User: The target is a bacterial DNA-binding transcriptional regulator of the ArsR family, and the binder is a nanobody. How does the starting design sit on it?

Target sequence: MGSAMGSDVLDLTFAALADPTRRAMLARLASGEATVNELAEPFALSQPAISKHLKVLERAGLISRSRAAQTRPCRLEAARLQEVAQWVAPYRALWEDSFDRLDALLQSTQPATTTSTPTPKGKRHVRKP

Starting nanobody: EVQLVESGGGVVQPGGSLRLSCAASGFTLSDYSMYWYRQAAGIERELIASILSDHSTYYVDSVKGRFTISRDNSENTMYLQMNSLRAEDTGLYYCAKLRFWGVLLKLPPPGAIDVWGQGTLVTVSS

Computed backbone of the complex, before any changes:
């Protein structure tokens, strides 16, 4: 049973994620925390634009600022992303049932022919370097 | 299918020039920040030049003034013009695509590149 988000929190989270610059900032923070200056340095954006993006991410709970260091680095809050993944999870059944049915059909035809049949997925094609 | 294919590598004398090409398919090259990386033997790949979706360009100090990154949107192809080549420029050159549409990222962090080319070898020797 996944954690439920309130409607306002869910909306803020998806609105924050709907921007590719903010997603790039989260990707950077996945590699480790960063001060605002360190996070901004790789972007060709003004300091006010960076600050505006960070406020949106912080309000959505996708990042936090450390209280323990004077530089107050930003860090990724993975728990919020987990809540997004949990929101998506019930919909996986819509496409995984189709794959499960195909697998079942393939298994019913393959085991009846031979145990030496190549892997049904075949795409363990590690034969290529 | 999204692909990047480099070409134009070869053997050249110090002081010479080469022009590398990176042909893109499966996406519109100008919508993304694009990069050239190089890898010398025994060393990690290093970013050397960036061209962003707004046409701005960035270079590391070791190539600034000698290398020019550009693109031709009608051919969906990025280029690296390399002049005044030095032995230290020897390596495998890769083009790379930022995974985020429209983001102005001159220094992509780990995990921000979703497509790499196969690489083209540049050898600078006398």
């Amino acid at each position: 049973m996944g954690s439920a988000m309130g409607s306002d929190v869910l909306d803020l989270t998806f609105a924050a994620l709907a921007d590719p610059t903010r997603r790039a900032m989260l990707a950077r923070l996945a590699s480790g925390e960063a001060t605002v200056n360190e996070l901004a340095e790789p972007f060709a954006l003004s300091q006010p634009a960076i600050s505006k993006h960070l406020k949106v991410l912080e309000r959505a709970g996708l990042i936090s600022r450390s209280r323990a260091a004077q530089t107050r680095p930003c860090r990724l809050e993975a728990a919020r992303l987990q809540e997004v993944a949990q929101w998506v999870a019930p919909y996986r059944a819509l496409w995984e049932d189709s794959f499960d049915r195909l697998d079942a059909l393939l298994q019913s035809t393959q085991p009846a022919t031979t145990t030496s049949t190549p892997t049904p997925k075949g795409k363990r094609h590690v034969r290529k370097p | 299918e999204v692909q990047l294919v480099e070409s134009g590598g070869g053997v050249v004398q110090p002081g010479g020039s080469l022009r590398l090409s990176c042909a893109a398919s499966g996406f519109t090259l100008s919508d993304y920040s694009m990069y050239w990386y190089r890898q010398a033997a025994g060393i990690e790949r290093e970013l050397i030049a960036s061209i962003l979706s707004d046409h701005s360009t960035y270079y590391v100090d070791s190539v600034k003034g000698r290398f020019t990154i550009s693109r031709d949107n009608s051919e969906n192809t990025m280029y690296l013009q390399m002049n005044s080549l030095r032995a230290e420029d020897t390596g495998l050159y890769y083009c790379a695509k930022l995974r985020f549409w429209g983001v102005l990222l001159k220094l992509p962090p780990p995990g921000a590149i979703d497509v790499w080319g196969q690489g083209t070898l540049v050898t600078v020797s006398s």

Model: Every structure and effect described here is predicted, and none comes from measurement. Residues are numbered sequentially along each chain, not by an antibody scheme.

The nanobody mainly uses its CDR3 loop. Phe100, Val103 and Pro109 rest against a helical stretch of the target running from Pro20 to Arg28. Beside it lies a target loop, where Leu105 meets target Pro42 and Phe43. Backbone hydrogen bonds join binder Leu104 to target Ala44, and binder Lys106 and Leu107 to target Pro42. From CDR2, Tyr58 leans on target Ala44.

User: What does the mutation Val103Leu do in the binder?

Model: It is predicted to weaken binding. Val103 nestles among target Pro20, Thr21, Ala24 and Phe43, where helix and loop meet. With leucine, the nanobody cannot be placed reliably, so its new contacts are unknown. The longer side chain may not fit this space. The starting design remains the running best.

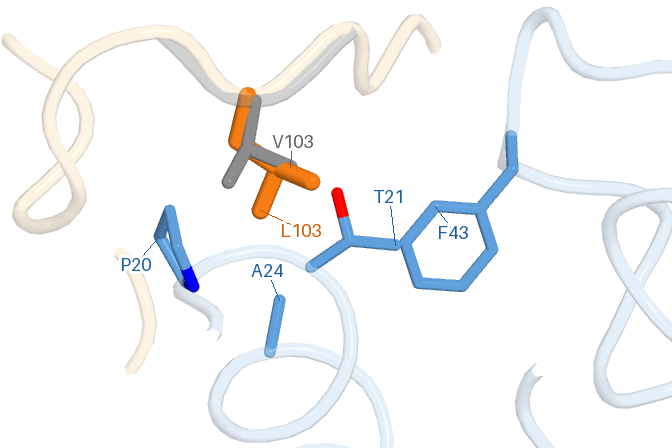
Val103Leu overlaid on the earlier pose, with the old side chain gray, the new one orange, and target Pro20, Thr21, Ala24 and Phe43 blue. Each close-up shows one of several predicted models, with close polar atoms joined by dashes; the text follows the consensus of the predictions, so the two can differ.

User: How about Leu105Met?

Model: This candidate is predicted to strengthen binding and becomes the running best. Methionine lies against target Pro42 and Phe43, as leucine did. Around it, binder Lys106 shifts its packing from target Pro42 to Phe43, Pro109 gains target Pro42, and Phe100 loses target Arg23. A flexible, unbranched side chain may follow this nonpolar surface more comfortably.

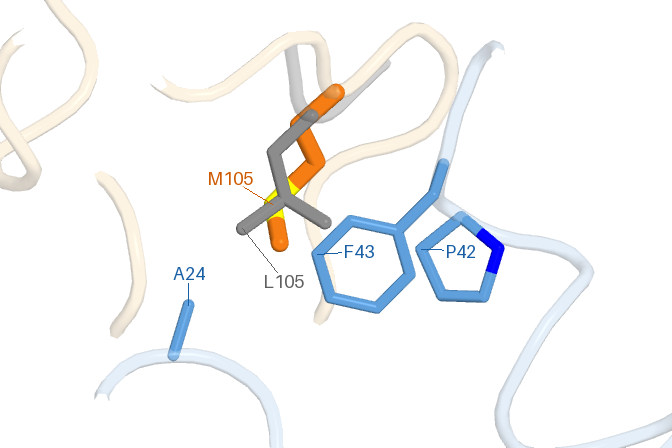
Leu105Met with target Ala24, Pro42 and Phe43.

User: What happens with Arg99Pro?

Model: The mutation is predicted to be strongly deleterious and is dropped. Arg99 only grazes target Ala27, yet the proline variant has no dependable binding pose. Losing so light a contact hardly explains that; proline may instead distort the backbone near the start of CDR3.

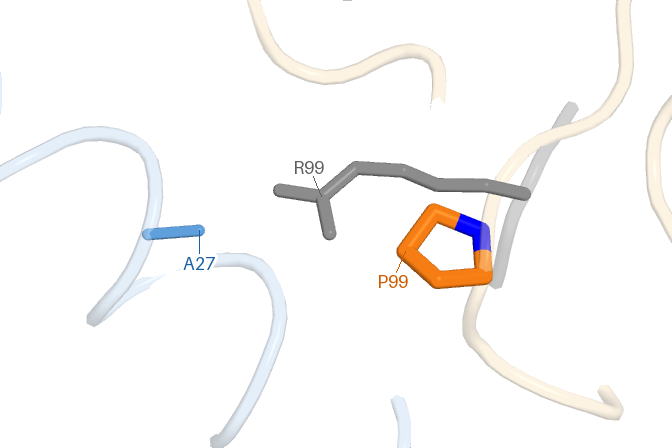
Arg99Pro with target Ala27.

User: And Tyr58Trp, in CDR2?

Model: Binding is predicted to weaken, so tyrosine stays. Its ring rests on target Ala44, whereas tryptophan leaves the arrangement of the complex uncertain. The larger ring system may be hard to accommodate beside the target loop.

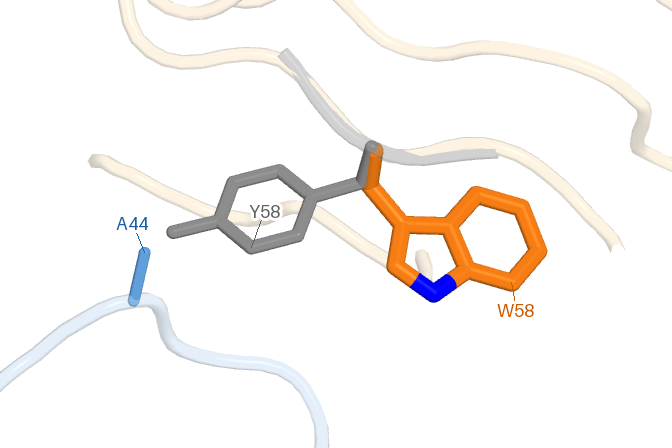
Tyr58Trp overlaid on the earlier pose, with target Ala44.

User: How does Lys106Met fare?

Model: It is predicted to weaken binding greatly, and lysine is kept. Lys106 makes a backbone hydrogen bond to target Pro42 and lies against Phe43. Methionine could in principle do both, but this candidate has no trustworthy pose. Lysine's charge or its preference for water may matter, though the contacts do not settle the cause.

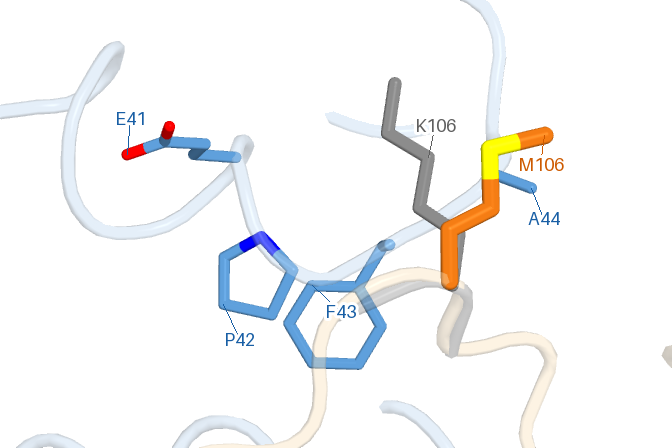
Lys106Met overlaid on the earlier pose, with target Glu41, Pro42, Phe43 and Ala44.

User: What is the effect of Leu104Val?

Model: This mutation is predicted to be highly deleterious, leaving the running best unchanged. Leu104 bonds through its backbone to target Ala44, and no reliable contacts can be assigned with valine. Valine branches right next to the backbone, which could disfavor the conformation that this hydrogen bond needs.

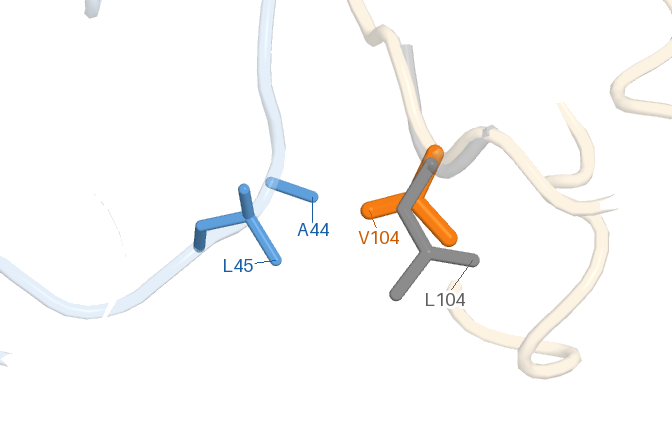
Leu104Val overlaid on the earlier pose, with target Ala44 and Leu45.

User: What about Leu107Pro?

Model: Proline here is predicted to weaken binding sharply and is not carried forward. Leu107 touches target Glu41 and forms a backbone hydrogen bond with Pro42, while the variant cannot be positioned with confidence. Proline has no backbone amide hydrogen to donate, so it probably breaks that bond.

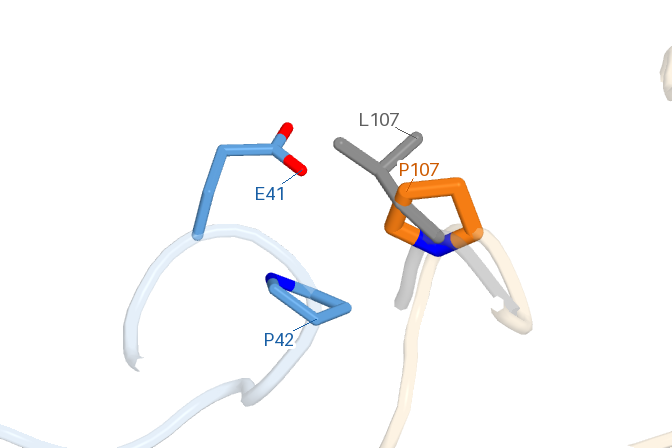
Leu107Pro with target Glu41 and Pro42.

User: How does Met105Trp compare with the running best?

Model: It is predicted to be severely deleterious, so methionine remains. Met105 fits against target Pro42 and Phe43, but no convincing pose emerges with tryptophan. A bulky, rigid ring may push apart the neighboring backbones that bond binder to target.

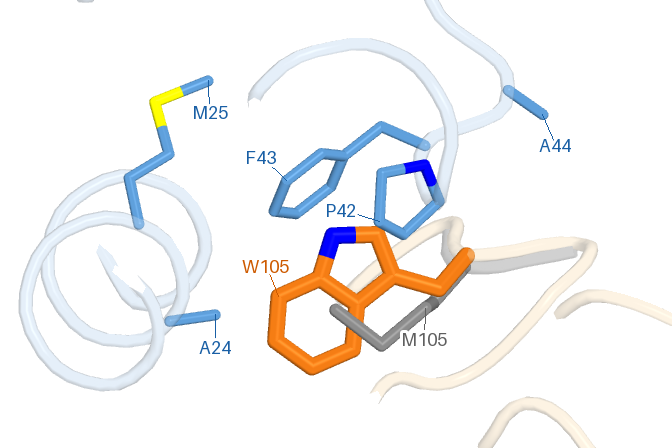
Met105Trp overlaid on the earlier pose, with target Ala24, Met25, Pro42, Phe43 and Ala44.

User: What does Trp101Glu do?

Model: The mutation is predicted to be beneficial, and it joins Met105 in the running best. Tryptophan lies against target Pro20, which glutamate only brushes. Elsewhere, binder Phe100, Met105 and Lys106 gain packing with target Arg23, Ala24 and Pro42, respectively, while Val103 loses target Ala24 and Pro109 loses target Pro42. Glutamate shows no salt bridge, so the benefit may come from CDR3 settling differently without the large ring.

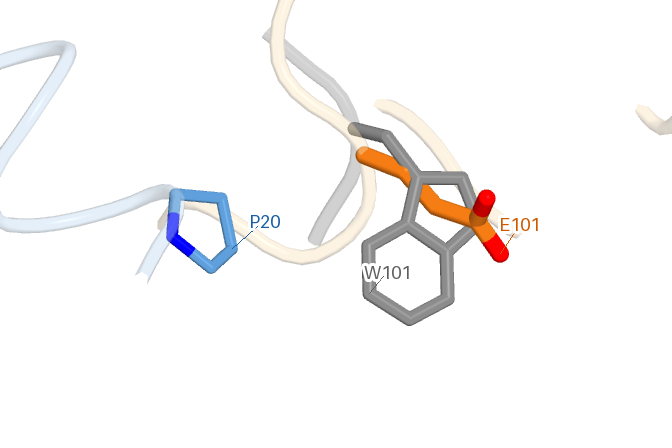
Trp101Glu with target Pro20.

User: And Phe100Pro?

Model: This candidate is predicted to weaken binding and is set aside. Phe100 covers target Arg23, Ala24 and Ala27, whereas proline only skims target Pro20. Packing also disappears between binder Met105 and target Ala24, Lys106 and target Pro42, and Pro109 and target Arg28. The helix's small alanines seem to leave room for a broad ring, which proline cannot supply.

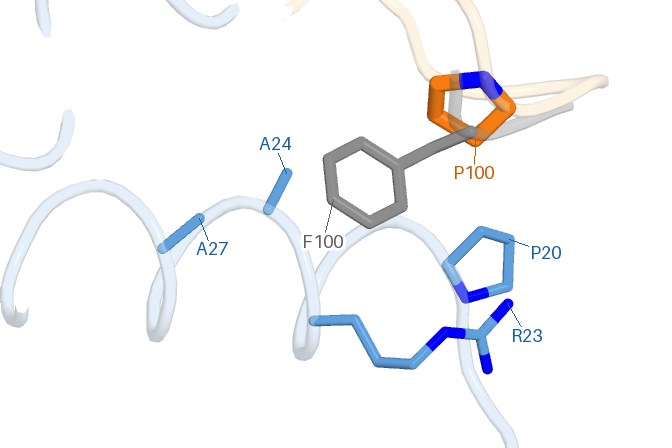
Phe100Pro with target Pro20, Arg23, Ala24 and Ala27.

User: What about Phe100Lys at the same position?

Model: Lysine is predicted to be strongly deleterious, so Phe100 stays. In place of the ring's contacts with target Arg23, Ala24 and Ala27, there is no well-defined complex. A positive charge probably suits the alanine patch poorly, especially beside target Arg23.

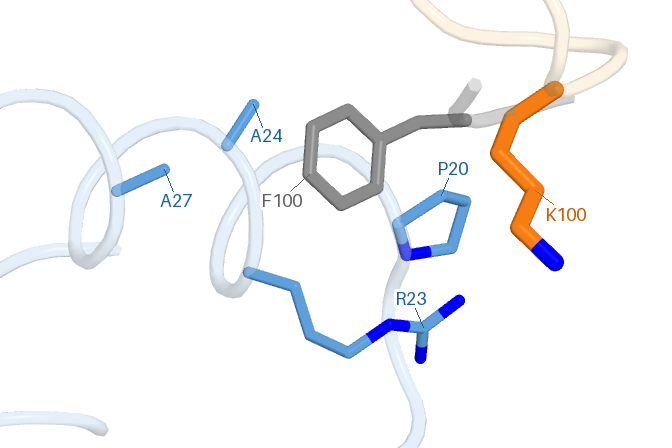
Phe100Lys with target Pro20, Arg23, Ala24 and Ala27.

User: What happens with Met105Leu, now that Glu101 is present?

Model: Returning to leucine is predicted to weaken binding, and methionine is retained. Leucine keeps target Pro42 and Phe43 but lacks methionine's contact with Ala24. Methionine is also favored alongside Trp101, where it has no steady Ala24 contact, so its adaptable shape may matter as much as its reach.

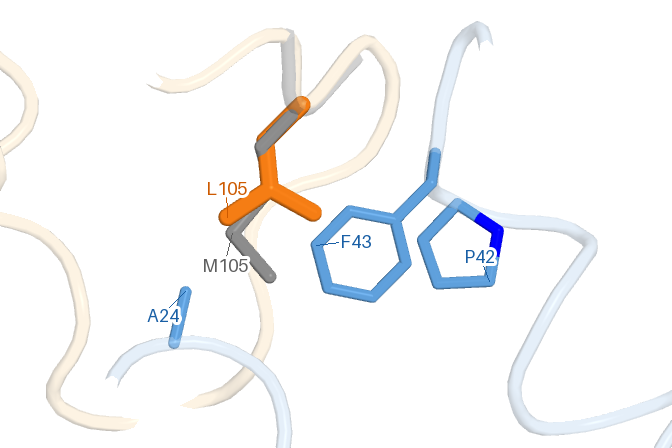
Met105Leu with target Ala24, Pro42 and Phe43.

User: How does Val103Ala turn out?

Model: Binding is predicted to weaken greatly, so valine is kept. In the running best it meets target Pro20, Thr21 and Phe43, while alanine reaches only Pro20. Together with the leucine result, this suggests a space that valine fills well, alanine underfills and leucine crowds.

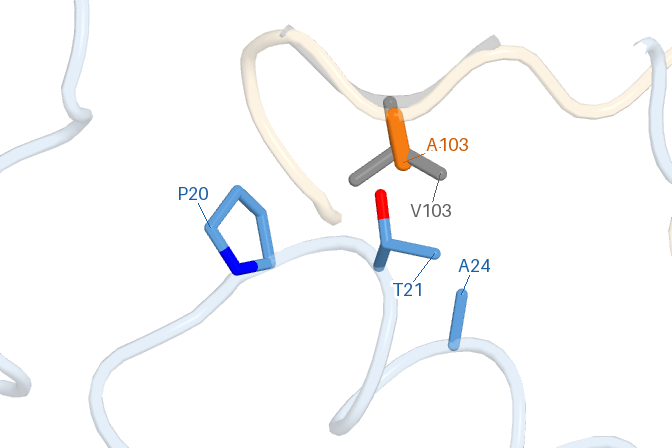
Val103Ala, with the old binder overlaid on the new pose beside target Pro20, Thr21 and Ala24.

User: What is predicted for Leu52Val?

Model: It is predicted to be deleterious, and the running best stands. At this CDR2 position, leucine and valine both make only glancing contact with target Ala44. The contacts do not explain the difference.

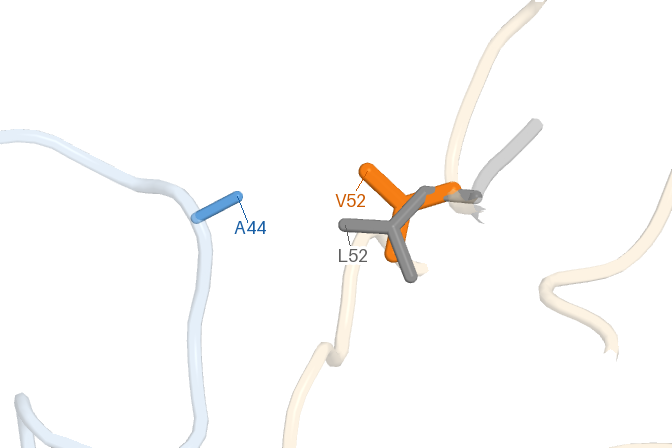
Leu52Val with target Ala44.

User: And Phe100Asn?

Model: Asparagine is predicted to weaken binding severely and is not adopted. The ring's packing against target Arg23, Ala24 and Ala27 gives way to faint contact with Pro20 and Ala24, and binder Pro109 loses target Arg28. With lysine and asparagine both costlier than proline, this position appears to favor nonpolar character as well as size.

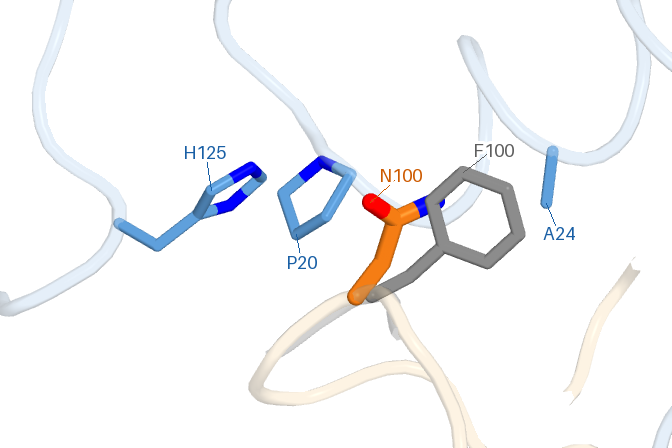
Phe100Asn, with the old binder overlaid on the new pose beside target Pro20, Ala24 and His125.

User: What does Ala112Phe do?

Model: It is predicted to strengthen binding, making this candidate the running best. Ala112, in CDR3, has no consistent contact with the target, but phenylalanine reaches target Ala24, Ala27 and Arg28. Its ring plausibly covers the alanine methyl groups and the nonpolar part of the arginine side chain. Nearby, binder Val103 trades target Thr21 for Ala24 and Pro109 regains target Pro42, while Phe100 loses target Arg23 and Met105 loses target Ala24.

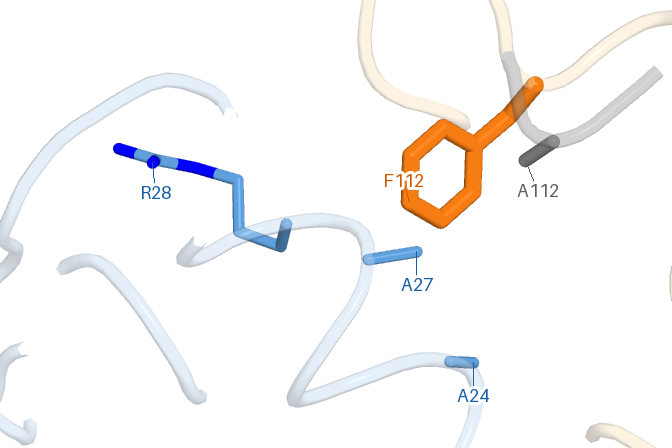
Ala112Phe with target Ala24, Ala27 and Arg28.

User: Which design is best overall?

Model: The one carrying Trp101Glu, Leu105Met and Ala112Phe. It is predicted to bind far better than the starting design, although confidence in its modelled interface is moderate.

Its sequence is: EVQLVESGGGVVQPGGSLRLSCAASGFTLSDYSMYWYRQAAGIERELIASILSDHSTYYVDSVKGRFTISRDNSENTMYLQMNSLRAEDTGLYYCAKLRFEGVLMKLPPPGFIDVWGQGTLVTVSS

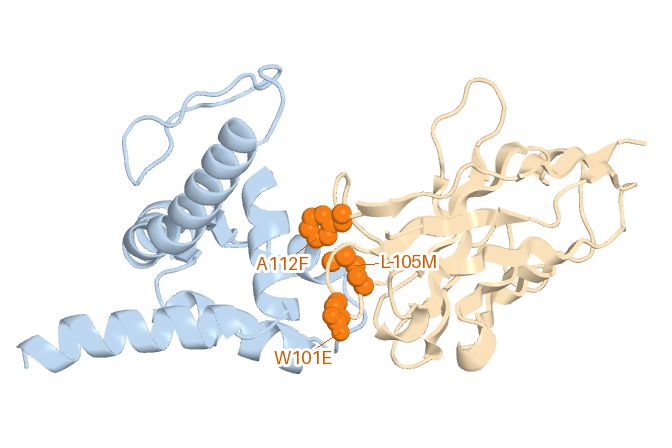
The whole final complex, with the target pale blue, the binder pale orange, and the side chains from Trp101Glu, Leu105Met and Ala112Phe as orange spheres.

User: What does this target want from a binder?

Model: The predictions favor nonpolar cover for the target helix and backbone pairing with the adjacent loop. On the helix, aromatic rings at binder positions 100 and 112 share target Ala24 and Ala27, while Phe112 and Pro109 meet target Arg28. Between helix and loop, they favor a compact valine at 103, against target Pro20, Ala24 and Phe43, and a flexible methionine at 105, against target Pro42 and Phe43.

Along the loop, they favor keeping binder Leu104, Lys106 and Leu107, whose backbones bond to target Ala44 and Pro42, with Tyr58 and Leu52 retained in CDR2. At binder position 101, glutamate is preferred to tryptophan despite making less contact.

The changes they disfavor in the binder are proline at 99, 100 or 107, lysine or asparagine at 100, tryptophan at 58 or 105, and either leucine or alanine at 103. Even valine at 104 and methionine at 106 are predicted to be very costly, so a residue that bonds through its backbone may still depend on its side chain.